# Replacements at the Interface of an Antibody Fv and an Anti-Sigma Regulatory Factor

The starting design was an antibody Fv that sat against a largely helical patch on an anti-sigma regulatory factor from Actinomycetes. All structures and binding outcomes described here were computed predictions, not laboratory measurements.

Target sequence: MTGHEPATVTRLSRPDIDITVPADGAYLSVLRTAAAGLAARLDFTLDDIEDLRVAVDEACSILLAQASDGRLRCTFTVSDASLTVAARVPSHDPRPPTQDGFAWTVLTALATKVEVKVVSPSTGGHDLVICLTHARSTDPAS

Starting design: VH: QVQLVQSGAEVKKPGASVKVSCKAFGYTFLESITHWVRQAPGQGLEWVGWIIPSLDRTNYAQKFQGRVTMTRDTSISTAYMELSRLRSDDTAVYYCARLSNVPRKRDIWGQGTMVTVSS VL: DIQMTQSPSSVSASVGDRVTIACRASESVGNLLNWYQQRPGKAPQLLIYAATSLESGVPSRFSGSGSGTDFTLTINSLQPEDFATYYCQQALGRTFTFGGGTKLEIK

Modelled complex:
Amino acid sequence: MTGHEPATVTRLSRPDIDITVPADGAYLSVLRTAAAGLAARLDFTLDDIEDLRVAVDEACSILLAQASDGRLRCTFTVSDASLTVAARVPSHDPRPPTQDGFAWTVLTALATKVEVKVVSPSTGGHDLVICLTHARSTDPAS
Amino acid sequence: QVQLVQSGAEVKKPGASVKVSCKAFGYTFLESITHWVRQAPGQGLEWVGWIIPSLDRTNYAQKFQGRVTMTRDTSISTAYMELSRLRSDDTAVYYCARLSNVPRKRDIWGQGTMVTVSS
Amino acid sequence: DIQMTQSPSSVSASVGDRVTIACRASESVGNLLNWYQQRPGKAPQLLIYAATSLESGVPSRFSGSGSGTDFTLTINSLQPEDFATYYCQQALGRTFTFGGGTKLEIK
């Protein structure tokens, strides 16, 4: 008997919003707006919403610097009191998203959790992925 | 030469406030995060909070929420920590630091500022 | 906040001994775990970053291991200058919490 619990895997495979834009900084406002809108519906504070917007910007900026021409895809997944954003770009190079700069420093300071990975889909090439999670503040003083 | 230089020791009475300064030299203040860490005599290190100077964004440990305010003056590369409603258990050395979560960046610690709270 | 638990809180040892200090995080921090040494009256100094990487100038008798929630600092062949207090510190997320410290005293 394996005793496994598959519920979290099933939930994580179904994003609530899936947005694809050109891999170009001109389109980041769309992604920021989507993130802010979802966070507002989850009763995030104004400070949490601004932190999330900045974190999304920094994650996407890191990815855009390493992207080949193509698309930037962001999936947004809501759970209990948090929002997970998985940002993804194609790259010719399997090097992971850089963790060597101020953008990374800000991203990891503002987001609750950050993970990076490289995915090699069956269609060839590489996708560079940054997954960030931002949890709603539970500040007892406010 | 990269360093953080803090203001001098302070003696305060309970109920007062203290403001400690921390001036950065030799690195880009706006491209870093400044942390504050304190240590009561004979006790361990306690993280107080951080400020991102370029964003004027702060985050405080829950214990200090409502009593601490971190600010900065970007024109002189200086961070400030103000702690209000002081009590005797706030007696500690207060350090500012650039703590790194980037493997190739070095930690920079200020020399510490002793704050003594006594009646 | 992620809680960091160090053990032991103090240890007595002799020059030449091997000492192991444990640190446990209340949730996974990946490899974002630092070790600091603090000598009396001095600011803390970084020894190990990213769980296993030695800071520049740190003697090879220091080593770090672990990932996720359980981490270990090992000092091989203790030297007189190693008698100090050691702190682990998580660097994940929005806070930078320290362990309670381990005081290493001469026996």
């Amino acid at each position: 008997m394996t005793g496994h619990e598959p519920a979290t895997v099933t939930r994580l495979s179904r994003p609530d919003i899936d947005i694809t834009v050109p891999a170009d900084g001109a389109y980041l406002s769309v992604l920021r707006t989507a993130a802010a809108g979802l966070a507002a519906r989850l009763d995030f504070t104004l400070d949490d919403i601004e932190d999330l917007r900045v974190a999304v910007d920094e994650a996407c900026s890191i990815l855009l610097a390493q992207a080949s021409d193509g698309r930037l895809r962001c999936t947004f997944t809501v759970s209990d009191a948090s929002l997970t954003v998985a940002a993804r770009v194609p790259s010719h190079d399997p090097r992971p998203p850089t963790q060597d700069g101020f953008a990374w420093t800000v991203l990891t300071a503002l987001a609750t959790k950050v993970e990076v990975k490289v995915v090699s889909p069956s269609t060839g090439g590489h996708d560079l992925v940054i997954c960030l999670t931002h949890a709603r503040s539970t500040d007892p003083a406010s | 030469q990269v360093q953080l230089v803090q203001s001098g020791a302070e003696v305060k009475k309970p109920g007062a406030s203290v403001k400690v300064s921390c001036k950065a030299f030799g690195y880009t203040f706006l491209e870093s995060i400044t942390h504050w860490v304190r240590q009561a005599p004979g006790q361990g290190l306690e993280w107080v909070g951080w400020i991102i100077p370029s964003l004027d964004r702060t985050n405080y440990a829950q214990k200090f929420q409502g009593r601490v305010t971190m600010t900065r003056d970007t024109s002189i590369s200086t961070a400030y920590m103000e702690l209000s409603r002081l009590r005797s258990d706030d007696t500690a050395v207060y350090y500012c630091a650039r703590l790194s979560n980037v493997p190739r960046k070095r930690d920079i610690w200020g020399q510490g500022t002793m704050v003594t709270v006594s009646s | 906040d992620i809680q960091m638990t160090q053990s032991p809180s103090s240890v007595s040892a002799s020059v030449g001994d091997r000492v192991t200090i444990a640190c446990r995080a209340s949730e996974s921090v990946g490899n974002l775990l630092n070790w600091y040494q603090q000598r009396p009256g001095k600011a803390p100094q970084l020894l190990i970053y990213a769980a296993t990487s030695l800071e520049s100038g740190v003697p090879s008798r220091f080593s770090g291991s672990g990932s996720g929630t359980d981490f270990t600092l090992t000092i091989n062949s203790l030297q007189p200058e190693d008698f100090a207090t050691y702190y682990c510190q998580q660097a994940l997320g929005r806070t930078f919490t320290f362990g309670g410290g381990t005081k290493l005293e001469i026996k």

Binder residues are marked VH or VL and numbered sequentially along each chain. In the starting model, VH I33 lay against target T105, VH W50 against target A109, and VH I52 against target L110. Beside this mostly nonpolar surface, VH R57 formed a salt bridge with target D51. VL R94 paired with target D48 and D51, hydrogen-bonded to the backbone of L110, and rested along L110, A111, T112 and H134.

Each mutant was made from, and compared with, the best design so far, called the incumbent.

## 1. VL G93W

With VL G93W in place, the binder was predicted to bind about as well as before. The glycine, in CDR-L3, had only grazed the target. Tryptophan lay across target T108, T112, K113 and V114 and hydrogen-bonded to the backbone of T112. The added contact brought no clear benefit, and glycine was retained.

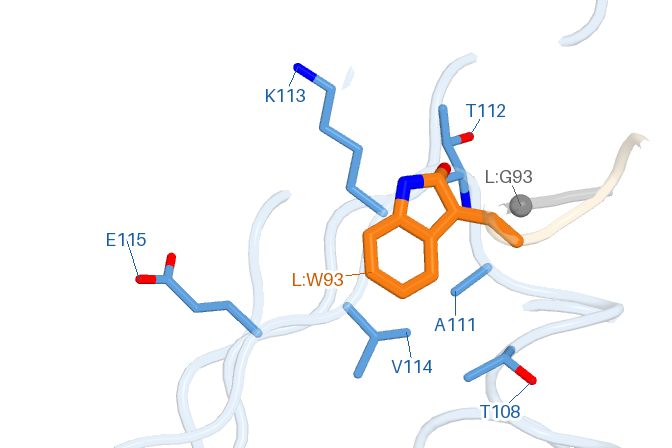
VL G93W near target T108, T112, K113 and V114, with the old residue gray, the new one orange and target residues blue. These views use one predicted model apiece and draw its polar contacts as dashes; some don't hold up in repeat predictions, and the text doesn't count them.

## 2. VH S32G/I52D

When VH S32G/I52D was modeled, the complex was greatly destabilized. VH S32 in CDR-H1 had brushed target F102, while VH I52 in CDR-H2 had rested on target L110. The mutant could not be placed reliably. A carboxylate would be a poor partner for leucine, and glycine may have loosened its loop, but the two effects could not be separated.

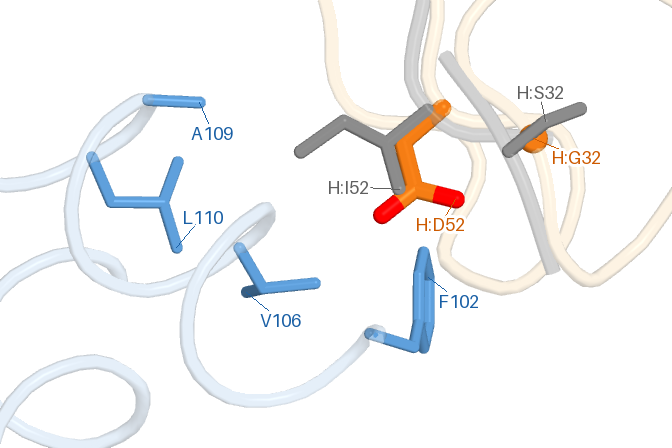
VH S32G/I52D laid onto the incumbent's pose, near target F102, V106, A109 and L110.

## 3. VL R94L

VL R94L was predicted to weaken binding severely. This CDR-L3 arginine had linked the target's acidic D48 and D51 with the stretch from L110 to T112, and without it no dependable binding arrangement emerged. Leucine offers neither a positive charge nor side-chain hydrogen bond donors, and it is shorter, which probably accounted for the loss.

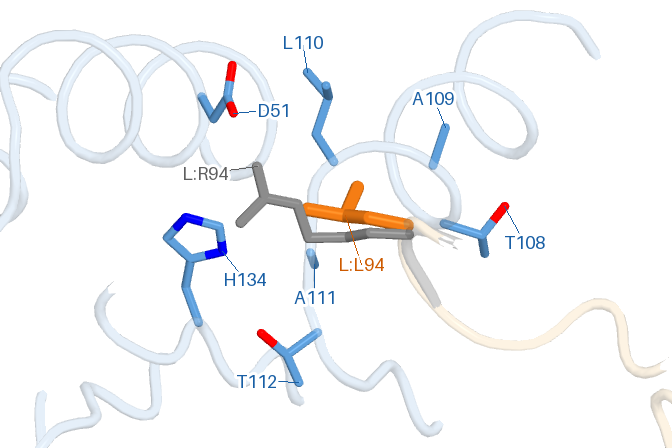
VL R94L laid onto the incumbent's pose, near target D51, L110, A111, T112 and H134.

## 4. VH R57E

With VH R57E in place, the binder was expected to bind far worse. The replacement reversed the charge of the CDR-H2 residue that had paired with target D51, and the binder's position became uncertain. Exchanging an attraction for repulsion between carboxylates was a likely cause.

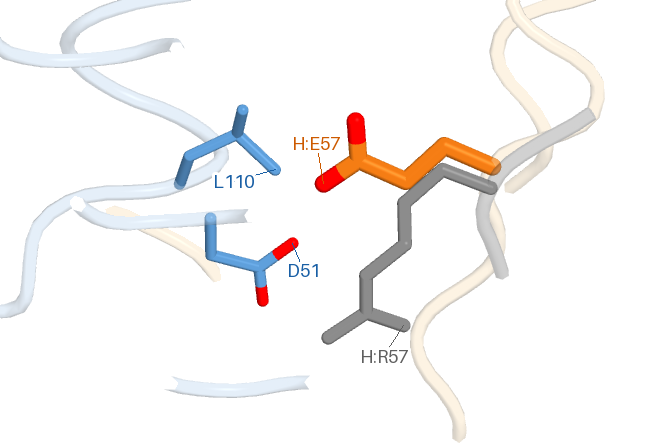
VH R57E laid onto the incumbent's pose, near target D51 and L110.

## 5. VH R57F

Modeling VH R57F gave a much less stable complex. The salt bridge to target D51 was no longer possible, and the mutant had no well-defined placement. Because phenylalanine is neutral, the result suggested that losing arginine was costly even without charge repulsion.

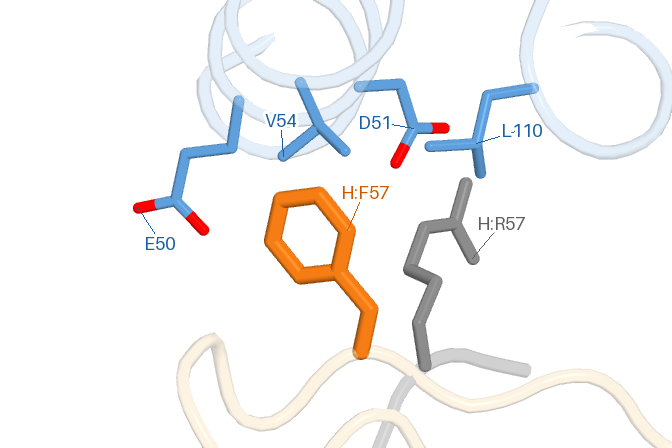
VH R57F with target E50, D51, V54 and L110.

## 6. VH W50M

VH W50M weakened predicted binding. The tryptophan in CDR-H2 had covered target A109, whereas the methionine's contacts could not be assigned with confidence. A broad, rigid ring can fit closely over a small alanine on a helix, and a slender, flexible side chain probably filled that space less well.

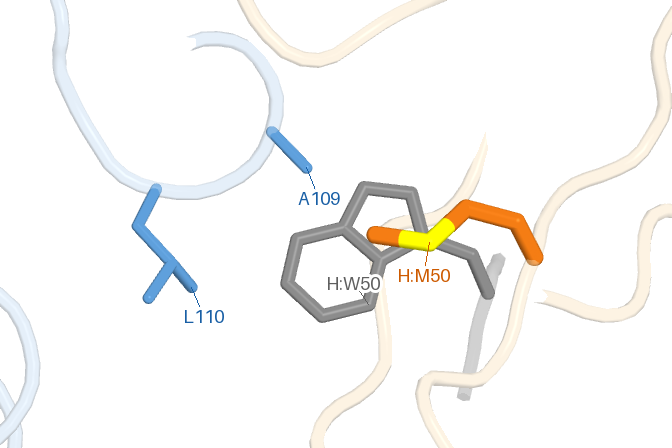
VH W50M with target A109 and L110.

## 7. VH R57L

With VH R57L in place, computed binding was far poorer. Leucine could not pair with target D51 as arginine had, and the model settled on no trustworthy orientation. Acidic, aromatic and aliphatic replacements had all fared badly here, pointing to a need for arginine's charge and hydrogen bonding. The starting design remained the incumbent.

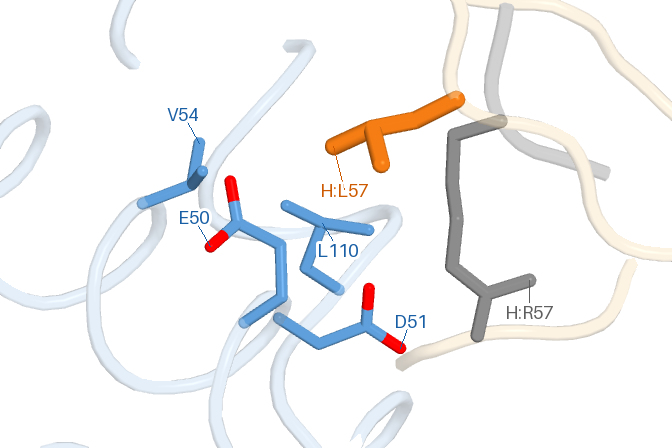
VH R57L with target E50, D51, V54 and L110.

## 8. VH S32H/R106L

When VH S32H/R106L was modeled, the complex was greatly stabilized, and this mutant became the incumbent. The replaced residues' own contacts did not explain the gain. Histidine at VH 32 only skimmed target F102, as serine had, and VH 106 in CDR-H3 made no persistent target contact before or after.

The binder did, however, shift on the target. VH I52 gained packing with target V106, and VH N101 with target G101 and F102, while VL R94 left target H134. The replacements may have acted indirectly by reseating the loops, although neither could be credited alone.

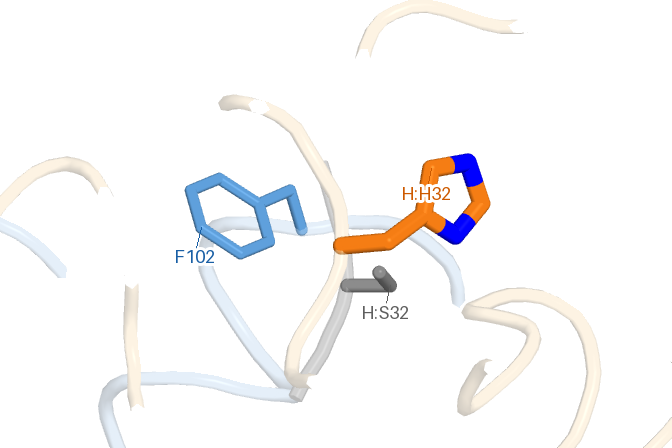
VH S32H with target F102.

## 9. VH H32Y

VH H32Y was predicted to weaken binding relative to the new incumbent. Tyrosine made the same marginal contact with target F102 as histidine, so the interface offered no direct explanation. The larger ring may have fitted less comfortably within CDR-H1. Histidine was kept.

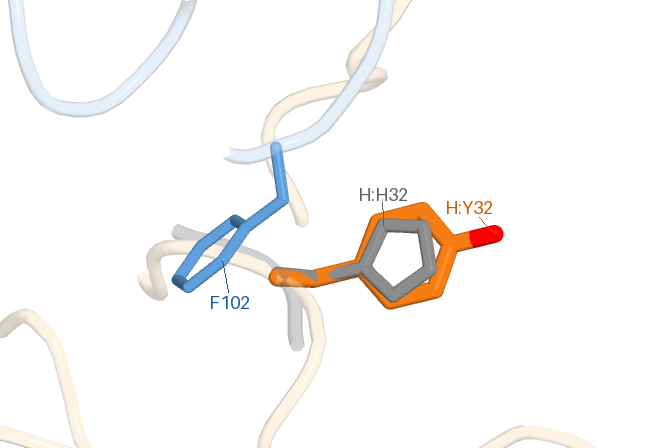
VH H32Y with target F102.

## 10. VH L30W/E31I

With VH L30W/E31I in place, the binder was predicted to bind worse. Both original CDR-H1 residues had lightly touched target F102. Tryptophan engaged it no further, but isoleucine packed against its ring, and VH R104 gained a hydrogen bond to target T108. These additions did not explain the decline, which could have come from either replacement. Neither was carried forward.

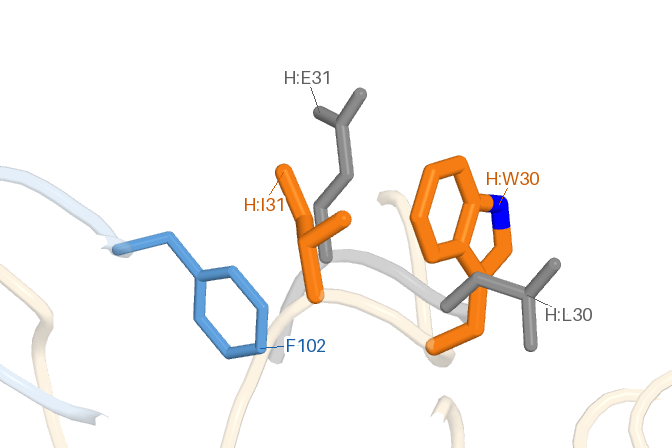
VH L30W/E31I with target F102.

## 11. VH P103A

When VH P103A was modeled, the complex was stabilized. The CDR-H3 proline had made no lasting target contact, and alanine merely grazed target D100. Elsewhere in the loop, however, VH L99 settled against target T105 and VH R104 hydrogen-bonded to target T108. Proline restricts the backbone, so its removal plausibly let these neighbors fit the helix better. The incumbent now carried VH S32H/P103A/R106L.

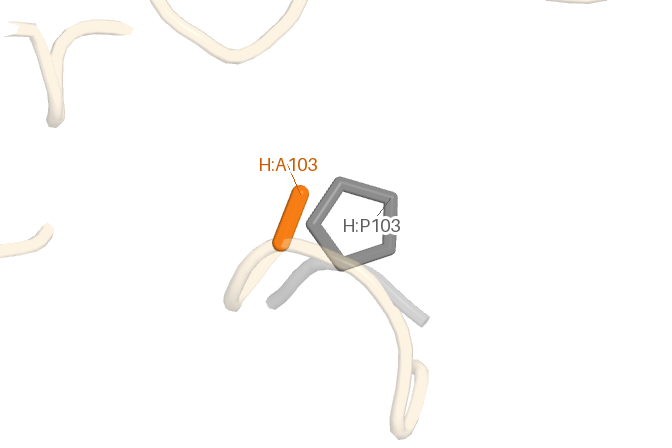
VH P103A, with no target residue close enough to be drawn.

## 12. VH E31L/I52Q

VH E31L/I52Q sharply weakened predicted binding. VH E31 had been at the fringe of target F102 and VH I52 against target L110, but the mutant's contacts were too uncertain to describe. As in mutant 2, a polar residue at VH 52 may have suited the nonpolar surface poorly, though again an accompanying replacement prevented firm attribution.

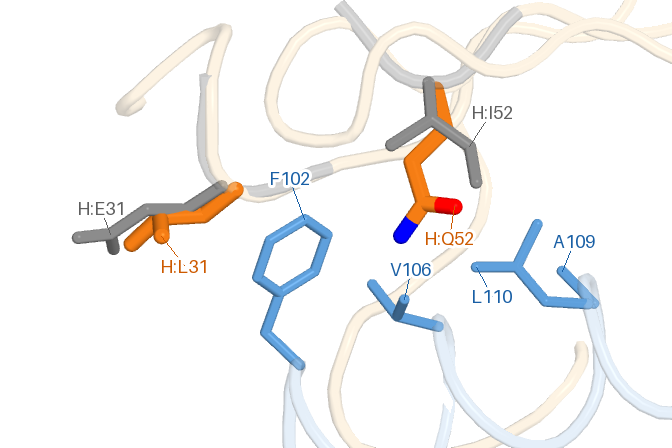
VH E31L/I52Q laid onto the incumbent's pose, near target F102, V106, A109 and L110.

## 13. VH N101Y

With VH N101Y in place, the binder was expected to bind much more weakly. In the incumbent, this CDR-H3 asparagine nestled against target G101 and F102, shared a backbone-to-backbone hydrogen bond with G101, and hydrogen-bonded to T105. Tyrosine preserved only the G101 interactions, and VH L99 also lost its contact with target T105.

New packing of VH W50 on target L110 and VL R94 on target H134 did not compensate. The site appeared to suit a compact polar side chain.

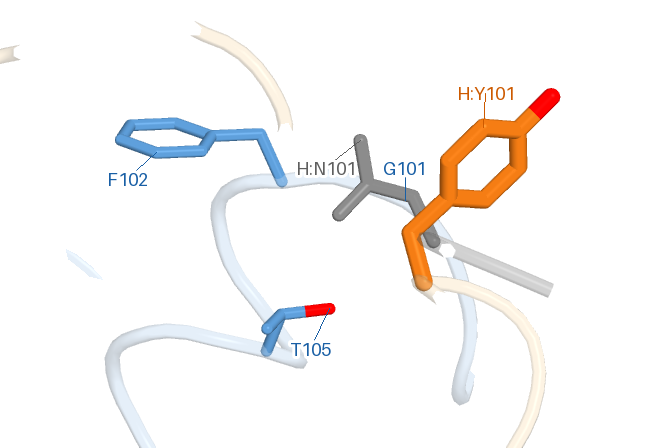
VH N101Y with target G101, F102 and T105.

## 14. VH E31L/R57H

Modeling VH E31L/R57H destabilized the complex greatly. Leucine at VH 31 turned a glancing contact with target F102 into close packing. Histidine at VH 57 lay against target E50 and made a hydrogen bond to D51 in place of the salt bridge. VH W50 also reached target L110, and VH I52 reached target F102. The lost charge pairing may have outweighed this packing, but this mutant alone could not apportion the cost.

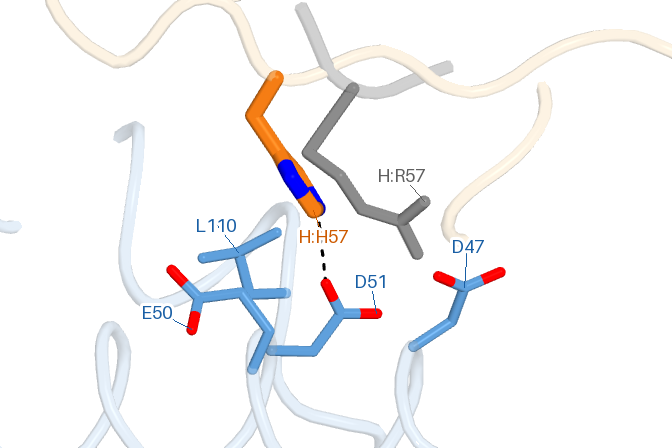
VH R57H with target D47, E50, D51 and L110.

## 15. VH R57H

VH R57H alone was predicted to weaken binding. Histidine again met target E50 and hydrogen-bonded to D51, while target L110 gained packing from VH W50 and a backbone hydrogen bond from VL R94. Shorter than arginine and mostly neutral, histidine seemed only a partial substitute.

The decline was smaller than in mutant 14, suggesting that VH E31L had added to the harm there despite its closer contact with target F102.

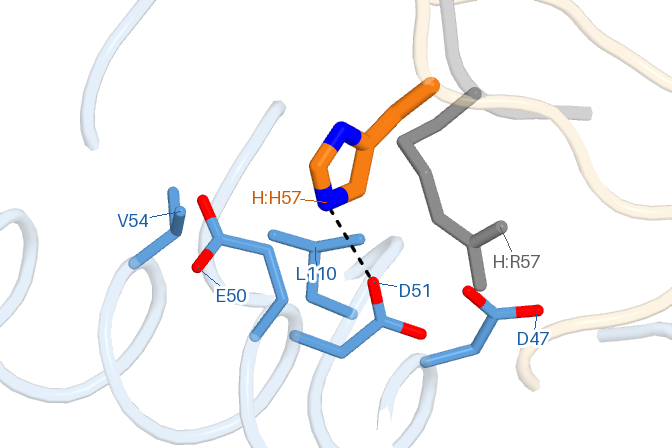
VH R57H with target D47, E50, D51, V54 and L110.

## 16. VH N101L

With VH N101L in place, computed binding was far worse. Leucine kept the backbone hydrogen bond to target G101 and the packing against G101 and F102, but lost the hydrogen bond to T105. Since leucine resembles asparagine in shape, and tyrosine had forfeited the same bond, that polar contact was probably an important part of asparagine's contribution.

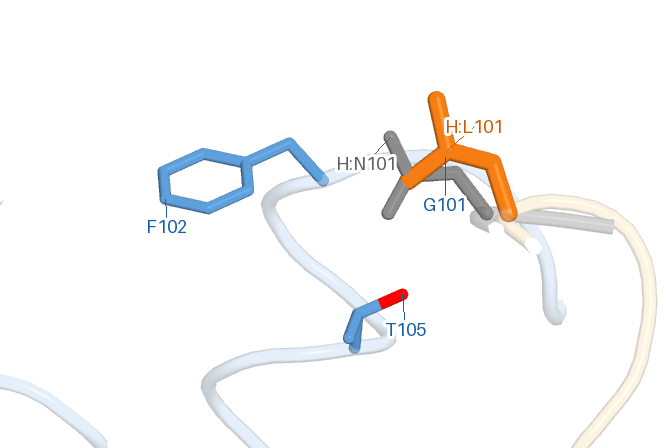
VH N101L with target G101, F102 and T105.

## 17. VL E55H

When VL E55H was modeled, the complex was essentially unaffected. Neither glutamate nor histidine at this CDR-L2 position consistently reached the target, which fitted the neutral outcome. The incumbent was retained.

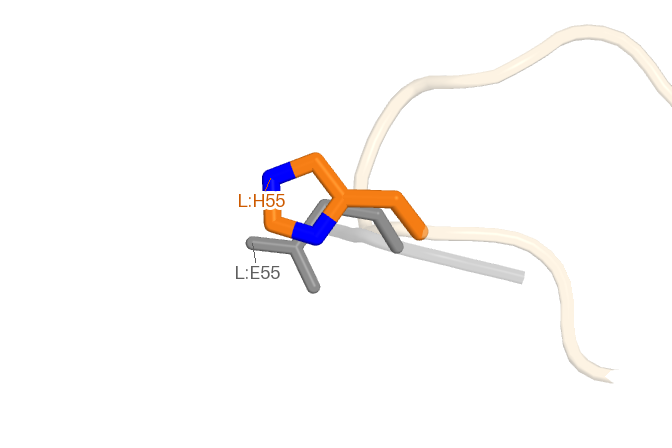
VL E55H, with no target residue close enough to be drawn.

## The final design and what the target favors

The best design overall was mutant 11, which carried VH S32H/P103A/R106L. It was predicted to bind far better than the starting design, and its interface was modeled with confidence.

Final design: VH: QVQLVQSGAEVKKPGASVKVSCKAFGYTFLEHITHWVRQAPGQGLEWVGWIIPSLDRTNYAQKFQGRVTMTRDTSISTAYMELSRLRSDDTAVYYCARLSNVARKLDIWGQGTMVTVSS VL: DIQMTQSPSSVSASVGDRVTIACRASESVGNLLNWYQQRPGKAPQLLIYAATSLESGVPSRFSGSGSGTDFTLTINSLQPEDFATYYCQQALGRTFTFGGGTKLEIK

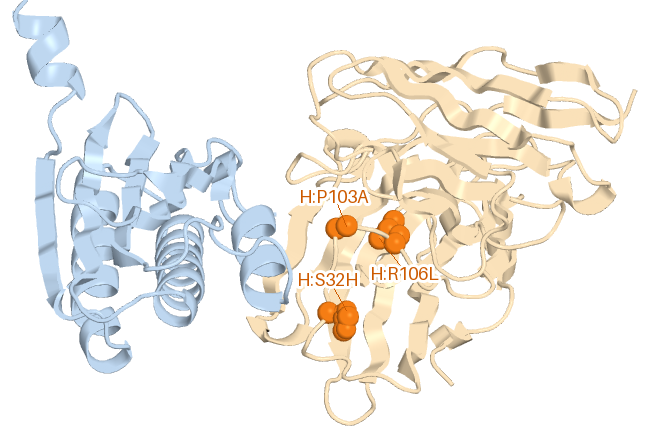
The whole final complex, with the target pale blue, the binder pale orange and the side chains of VH S32H/P103A/R106L as orange spheres.

The predictions favored nonpolar cover for the target's helix, with VH I33 and L99 on target T105, a broad aromatic ring at VH 50 on target A109, and a hydrophobic residue at VH 52 on target L110. They also favored arginine at VH 57, opposite target D51, over every alternative tried. Arginine was preferred to leucine at VL 94 in the starting design, although in the final model its role was a hydrogen bond to the backbone of target A109 and packing against A111.

In CDR-H3, the models preferred a small polar asparagine at VH 101, bonded to target G101 and T105, and alanine over proline at VH 103, with VH R104 reaching target T108. Histidine at VH 32 and leucine at VH 106 were favored as a pair, despite little direct contact.

The predictions argued against removing the arginine at VH 57 or VL 94, trading VH W50 for methionine, placing bulky or nonpolar residues at VH 101 and, less certainly, making VH 52 polar. Extra hydrophobic contact was not enough in itself: it brought no predicted gain at VL 93 and accompanied losses at VH 31.